Client: The target is a NifU N-terminal domain-containing protein from Actinomycetota.

Target sequence: MDKLSIRIEETPNPNAHRYVLNRQVQEEAKGRFFAADDQPDEPLVLALVQVDGVTNVLLLPNSVTVNKDNERDWKAVDDATLAVIEDHFT

Starting minibinder: DHESESESESEEREKIMRMISDIIEDMFDSLQKLIQRLKEIIKELSGSGSDASVVVKKPLKKMLKYLMMLKAFLQEILFELQKKQQQQ

The predicted pose of the binder on its target:
């Protein structure tokens, strides 16, 4: 099994980053959308939507796209999101 | 001539793809503005405290959630279209 790899991709939306993984985060091919006030029962998704400053997430089989509040800095959001993802796959 | 794709047909297809990408970009930009306006309205309703504002606020928050979801899907489509254009 290779080492966990997470690549952060900037998107055309300055308030959205796409985290591309070498791991499967969901089986369903269709994207799944979660807002910050949703209560998903999957531990990874719940932790992602609860990251401070995150407004919503979109999951694809091998990626997570995170949207943040306009006023939040990406440094803090990226650090917290990476920590959540890394903790999940460790 | 035979049924092979000509350069003229390839140029037309590429033009159509750029038109589609432009339309999606316009939809995305309009949606961002609409979402911001709706967030401001919901914020104003929260400050009012009236019974009428509470009744209206819940369906507006639901609408906001659907618009945010639509924006997220459009963003993924636009991102993939831009990646394909750069690969050519």
């Amino acid at each position: 099994m290779d080492k966990l790899s997470i690549r952060i991709e900037e998107t055309p939306n300055p308030n959205a980053h796409r985290y591309v993984l070498n791991r499967q985060v969901q089986e369903e091919a269709k994207g799944r959308f979660f807002a910050a006030d949703d209560q998903p029962d999957e531990p990874l998704v719940l932790a992602l939507v609860q990251v401070d400053g995150v407004t919503n997430v979109l999951l694809l089989p091998n990626s997570v796209t995170v949207n943040k509040d306009n006023e939040r800095d990406w440094k803090a959001v990226d650090d917290a999101t990476l920590a959540v993802i890394e903790d999940h796959f460790t | 001539d035979h049924e092979s794709e000509s350069e003229s047909e390839s140029e037309e297809r590429e033009k159509i793809m750029r038109m589609i990408s432009d339309i999606i970009e316009d939809m995305f930009d309009s949606l961002q503005k609409l979402i911001q306006r709706l967030k401001e309205i919901i914020k104003e309703l929260s400050g009012s405290g009236s019974d009428a504002s509470v009744v209206v606020k819940k369906p507006l928050k639901k609408m906001l959630k659907y618009l945010m979801m639509l924006k997220a899907f459009l963003q993924e489509i636009l991102f993939e279209l831009q990646k394909k254009q750069q690969q050519q």

Consultant: Every structure and binding outcome here is a computer prediction, not a measurement.

Client: Binder Leu78, on helix 2, has no contacts we can trust, since the starting pose is uncertain. Would you expect Leu78Arg to loosen the hold on the target?

Consultant: Yes, the predicted hold loosens. The pose stays uncertain, so contacts offer no explanation. The starting design remains our template, the best so far, on which each variant is built.

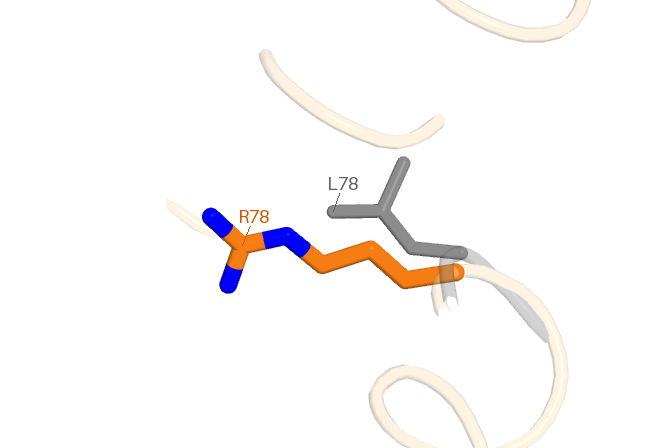
Leu78Arg, with the old binder overlaid on the new pose and no target residue near enough to draw; close-ups show old side chains in gray, new in orange and target residues in blue. These views use one predicted model apiece and draw its polar contacts as dashes; the text goes by what most predictions agree on, which may be fewer bonds.

Client: Neighboring Phe79 has no reliable contacts either. Should I expect Phe79Leu to leave binding intact, or change it?

Consultant: Change it, for the better, in the model. A credible pose appears, with Leu79 against target Thr11 and Arg18. Leucine may suit the nonpolar parts of those side chains. This becomes the template.

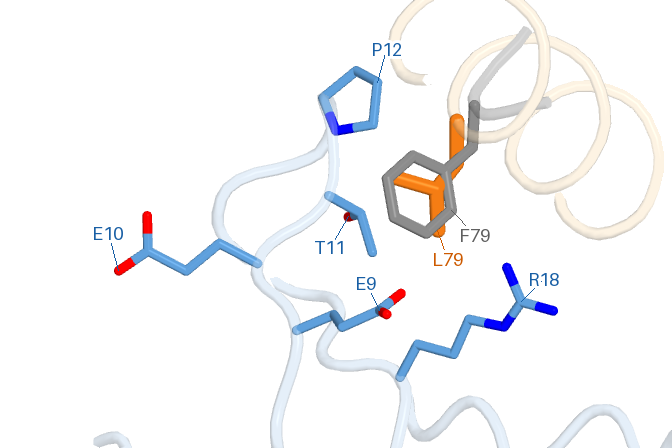
Phe79Leu beside target Thr11, Pro12 and Arg18.

Client: Phe28, on the binder's helix 1, rests on target Asn13. Tell me plainly whether Phe28Ala helps or harms.

Consultant: It harms predicted binding, and the pose becomes uncertain again. A methyl group is probably too small to support that target loop. Phe28 stays.

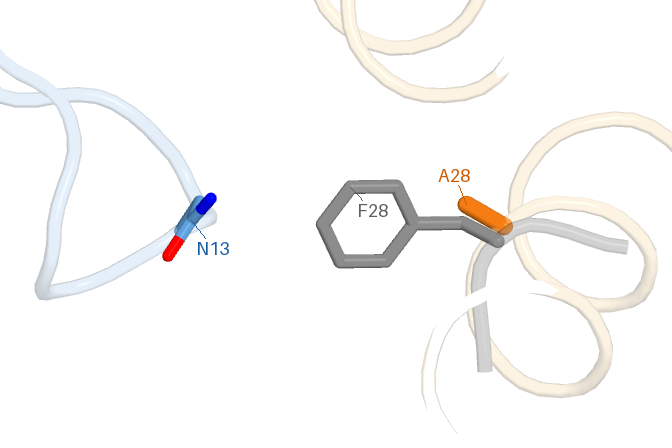
Phe28Ala beside target Asn13.

Client: Binder Lys71, on helix 2, only grazes target Asn13. What is your verdict on Lys71Gln: a help, a hindrance, or neither?

Consultant: A predicted help, and our new template. Gln71 brushes target Asn13 and Asn67, while binder Phe28, Ala72 and Glu76 gain packing against target Pro12, Leu58 and Leu60, respectively. A neutral amide may sit more comfortably by the asparagines than a charge, letting the helices settle.

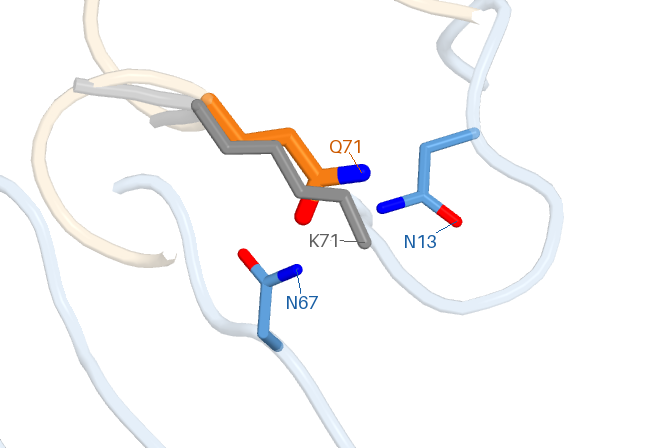
Lys71Gln beside target Asn13 and Asn67.

Client: Glu7, early in the binder's helix 1, makes no lasting target contact. Would you expect Glu7Val to weaken the hold?

Consultant: No, the computed hold is about the same. Val7 is also off the interface. A hydrogen bond appears between binder Gln32 and target Asn13 without clear benefit, and the template stands.

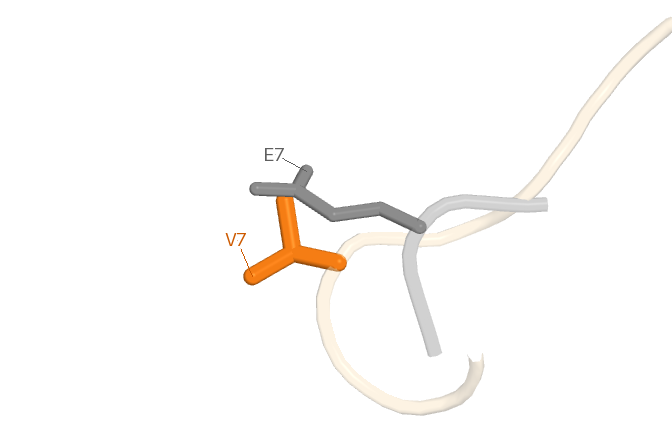
Glu7Val, with the old binder overlaid on the new pose and no target residue near enough to draw.

Client: Binder Phe28 lies against target Pro12 and Asn13, Gln36 hydrogen-bonds to target Asn70, and Met69 contacts target Phe33. Should Phe28Ser, Gln36Asn and Met69Val together leave binding intact, or change it?

Consultant: Change it, greatly for the worse, by prediction. No dependable pose remains, and the set is dropped. Shrinking position 28 echoes the alanine result, but blame can't be assigned among simultaneous mutations.

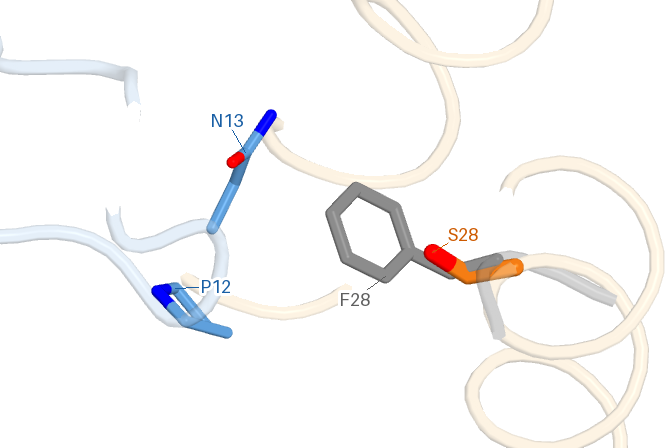
Phe28Ser beside target Pro12 and Asn13.

Client: Binder Glu25, on helix 1, has no consistent target partner. Plainly, does Glu25Lys help or harm?

Consultant: It helps in the model, and joins the template. Lys25 has no consistent partner either. Binder Met68 gains contact with target Thr55, and binder Gln75 trades packing on target Thr11 for a hydrogen bond to Asn67. Added positive charge may suit this acidic target, but the contacts don't establish that.

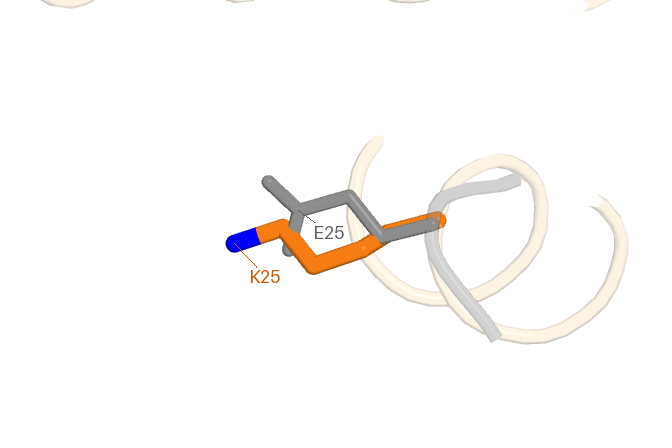
Glu25Lys, with no target residue near enough to draw.

Client: On helix 1, Ile24 has no regular target contact, Phe28 rests on target Asn13, and Gln32 just brushes it. Your verdict on Ile24Leu, Phe28Ile and Gln32Asn together?

Consultant: A help, as modelled, and all three are kept. Leu24 stays off the target, Ile28 rests on Asn13, and Asn32 hydrogen-bonds to it. Binder Lys25 reaches target Pro12 and binder Lys39 forms a salt bridge with target Asp69, though binder Met68 leaves Thr55. Smaller side chains may let the helix approach the loop, but this variant can't divide the credit.

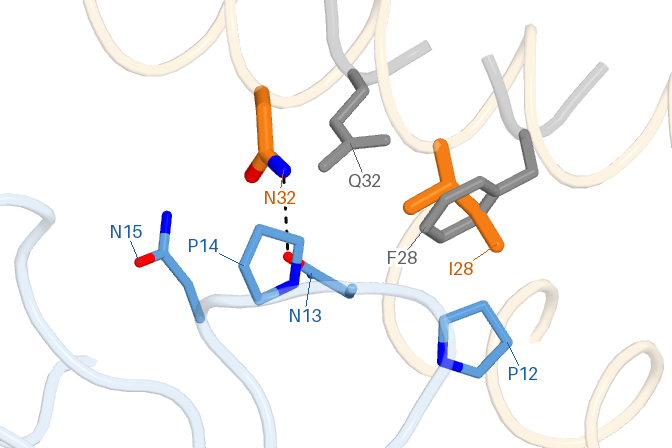
Gln32Asn and Phe28Ile beside target Pro12, Asn13, Pro14 and Asn15.

Client: Binder Lys65, on helix 2, touches target Ala35 and forms salt bridges with Asp37 and Asp38. Would you expect Lys65Arg to loosen the hold?

Consultant: No, the predicted hold is essentially unchanged. Arg65 keeps the bridge to Asp38 and now leans on target Phe33. Either positive side chain seems to suit this acidic edge. The template keeps lysine.

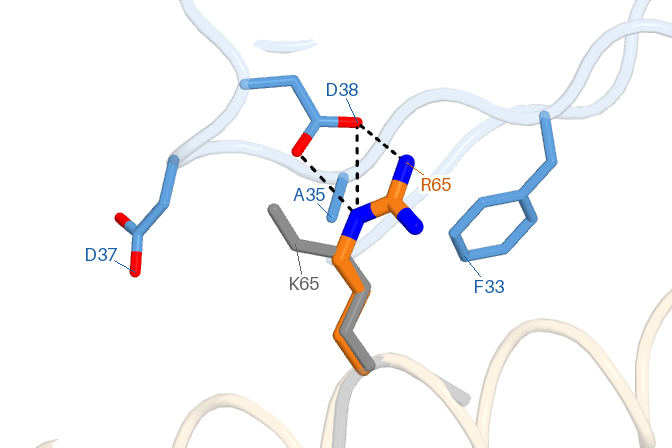
Lys65Arg beside target Phe33, Ala35, Asp37 and Asp38.

Client: Binder Gln75, on helix 2, lies against target Asn13 and hydrogen-bonds to it and Asn67. Should Gln75Asn leave binding intact, or change it?

Consultant: Change it, for the better, the model says. Asn75 still lies against Asn13, but hydrogen-bonds to its backbone and to target Thr11. One carbon shorter, the side chain seems to place its amide better against the loop. It enters the template.

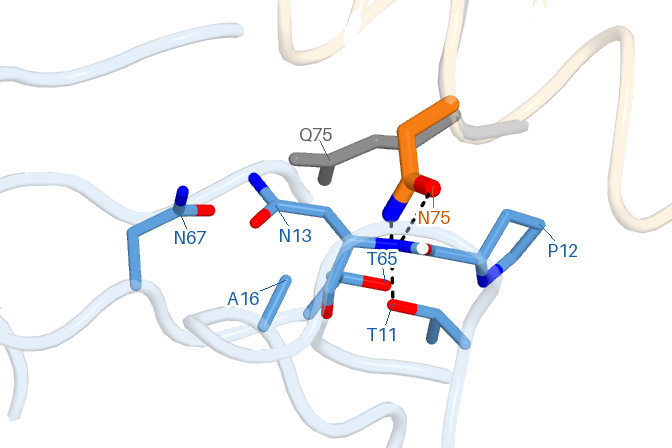
Gln75Asn beside target Thr11, Pro12, Asn13 and Asn67.

Client: Binder Leu79 now nestles against target Thr11, Pro12 and Arg18. Tell me whether Leu79Tyr helps or harms.

Consultant: Neither, really, in the prediction, so leucine stays. Tyr79 keeps those contacts and adds a hydrogen bond to target Glu9. A ring evidently fits, so size alone can't explain why leucine beat phenylalanine. The hydroxyl may compensate, or the intervening mutations may matter.

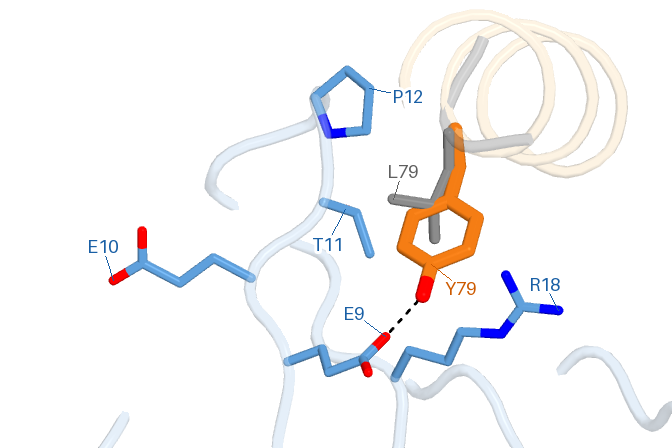
Leu79Tyr beside target Glu9, Thr11, Pro12 and Arg18.

Client: Binder Met69, on helix 2, sits against target Phe33. Is Met69Lys a help, a hindrance, or neither?

Consultant: Neither, as computed. Lys69 also meets the ring, its long carbon chain probably standing in for methionine's. The template is unchanged.

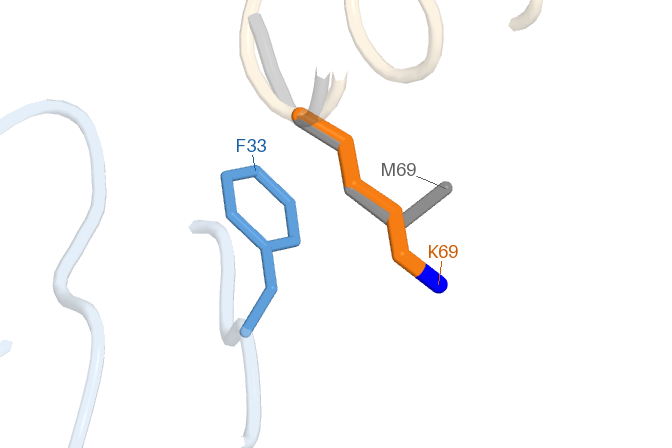
Met69Lys beside target Phe33.

Client: Next door, Met68 contacts target Phe33 and Asn56. Would you expect Met68Gln to slacken the hold?

Consultant: No, the modelled hold is much the same. Gln68 keeps Phe33 and loses Asn56, suggesting that the latter contact contributes little. Methionine stays.

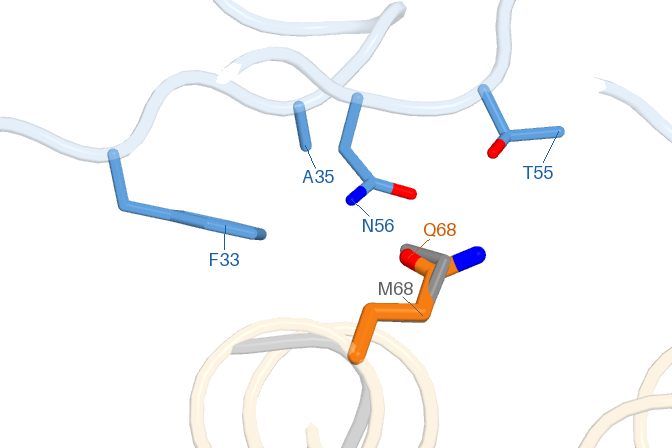
Met68Gln beside target Phe33, Ala35, Thr55 and Asn56.

Client: Binder Leu78 now rests on target Pro12. Should I expect Leu78Ala to preserve binding, or change it?

Consultant: Preserve it, by prediction. Ala78 still touches Pro12, so bulk seems unnecessary. Arginine may have been too long or too charged here, though that variant's pose was uncertain. We keep leucine.

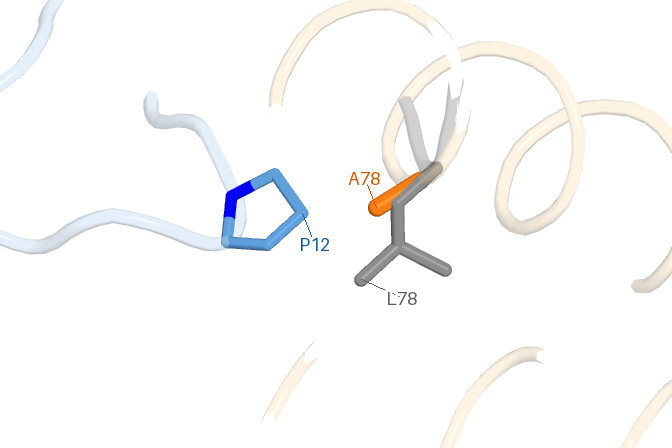
Leu78Ala beside target Pro12.

Client: Binder Glu44, late in helix 1, has no stable target contact. Does Glu44Arg help or harm?

Consultant: Neither, in the model, and the template stands. Arg44 finds no partner, so extra positive charge apparently isn't useful just anywhere.

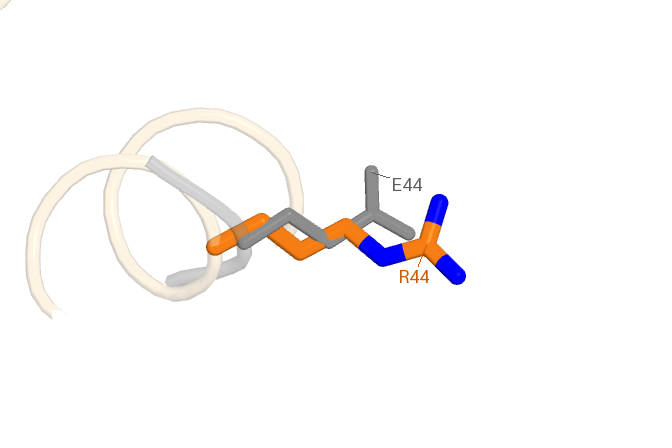
Glu44Arg, with no target residue near enough to draw.

Client: Binder Gln71 now hydrogen-bonds to target Asn13. Could you give me your verdict on Gln71Phe?

Consultant: A large hindrance to predicted binding, so glutamine stays. Phe71 presses on Asn13 but cannot hydrogen-bond to it. Binder Ile28 and Asn32 lose their Asn13 contacts, and the bridge from binder Lys39 to target Asp69 goes. The ring probably crowds this polar site and displaces helix 1.

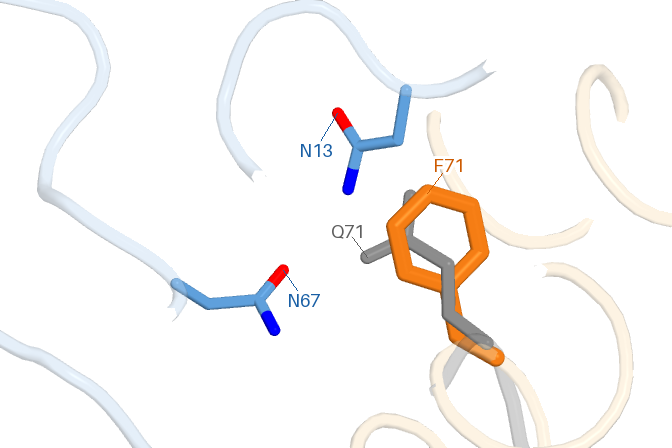
Gln71Phe beside target Asn13 and Asn67.

Client: Binder Ile28 rests on target Asn13. Would you expect the reversion Ile28Phe to loosen the hold?

Consultant: Yes, the computed hold loosens. Phe28 touches both target Pro12 and Asn13, but binder Asn32 and Gln71 lose their hydrogen bonds to Asn13, and binder Lys39 loses its salt bridge. The larger ring probably holds these polar partners apart. Isoleucine stays, now with evidence of its own in this template.

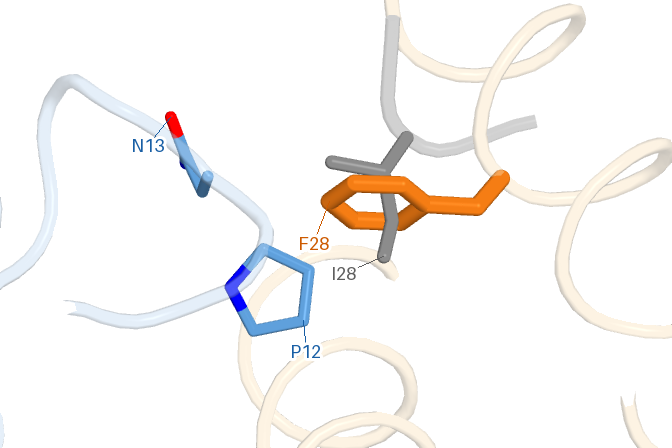
Ile28Phe beside target Pro12 and Asn13.

Client: Binder Lys83, late in helix 2, pairs with target Glu9 but lies near the positive Arg7 and Arg18. Should Lys83Gln leave binding intact, or change it?

Consultant: Leave it intact, the prediction says. Gln83 only skims Arg18. Losing the attraction and the repulsion together may roughly cancel. The template keeps lysine.

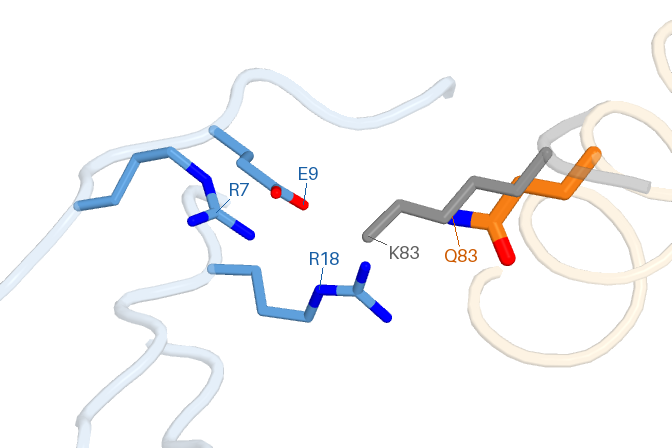
Lys83Gln beside target Arg7, Glu9 and Arg18.

Client: Binder Glu11, on helix 1, makes no persistent target contact. Tell me plainly whether Glu11Lys helps or harms.

Consultant: Neither, really, as modelled. Lys11 is also away from the interface, which probably explains it. The mutation isn't kept.

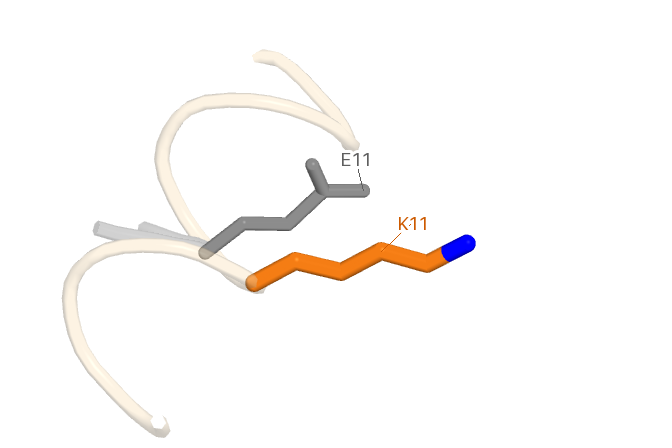
Glu11Lys, with no target residue near enough to draw.

Client: Which design comes out best overall?

Consultant: The one carrying Ile24Leu, Glu25Lys, Phe28Ile, Gln32Asn, Lys71Gln, Gln75Asn and Phe79Leu. Its predicted binding is far better than the start's, and the model is confident of its interface.

Final sequence: DHESESESESEEREKIMRMISDILKDMIDSLNKLIQRLKEIIKELSGSGSDASVVVKKPLKKMLKYLMMLQAFLNEILLELQKKQQQQ

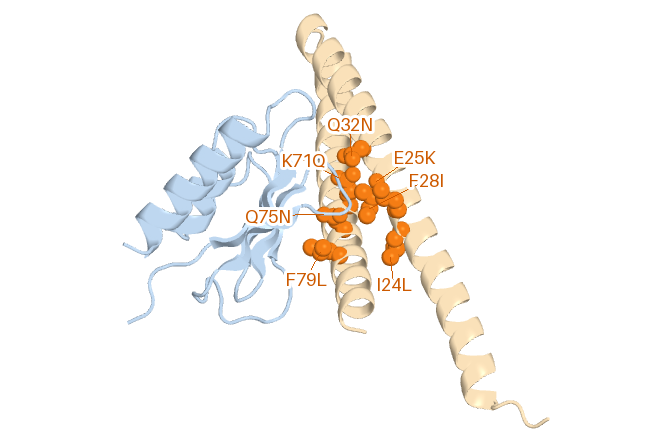
The final complex, with the target pale blue, the binder pale orange and side chains that differ from the start as orange spheres.

Client: What does this target want from a binder?

Consultant: The predictions favor surrounding the target's Thr11 to Asn13 loop with compact side chains. Binder Asn32, Gln71 and Asn75 offer neutral amides that hydrogen-bond to Asn13 or its backbone, while Ile28 supplies a medium-sized nonpolar surface. Leucine or tyrosine at binder 79 covers target Thr11, Pro12 and Arg18, and leucine or alanine serves at 78.

On the target's sheet, binder Met68, Met69 and Ala72 cover Phe33, with glutamine tolerated at 68 and lysine at 69. Binder Phe73 meets target Gly31 and Leu58. Salt bridges join binder Glu76 and Glu80 to target Arg18, Lys39 to target Asp69, and lysine or arginine at 65 to target Asp38. Positions 39, 72, 73, 76 and 80 were never varied, so their roles rest on modelled contacts alone.

Lysine is favored over glutamate at binder 25, where it finally hydrogen-bonds to the backbone of target Pro12, whereas charge reversals at 11 and 44 gain nothing clear. The predictions argue against a very small residue or phenylalanine at 28, lysine at 71 and, less certainly, arginine at 78 and phenylalanine at 79. Among single mutations, they argue most strongly against phenylalanine at 71, which disrupts the hydrogen bonds around target Asn13.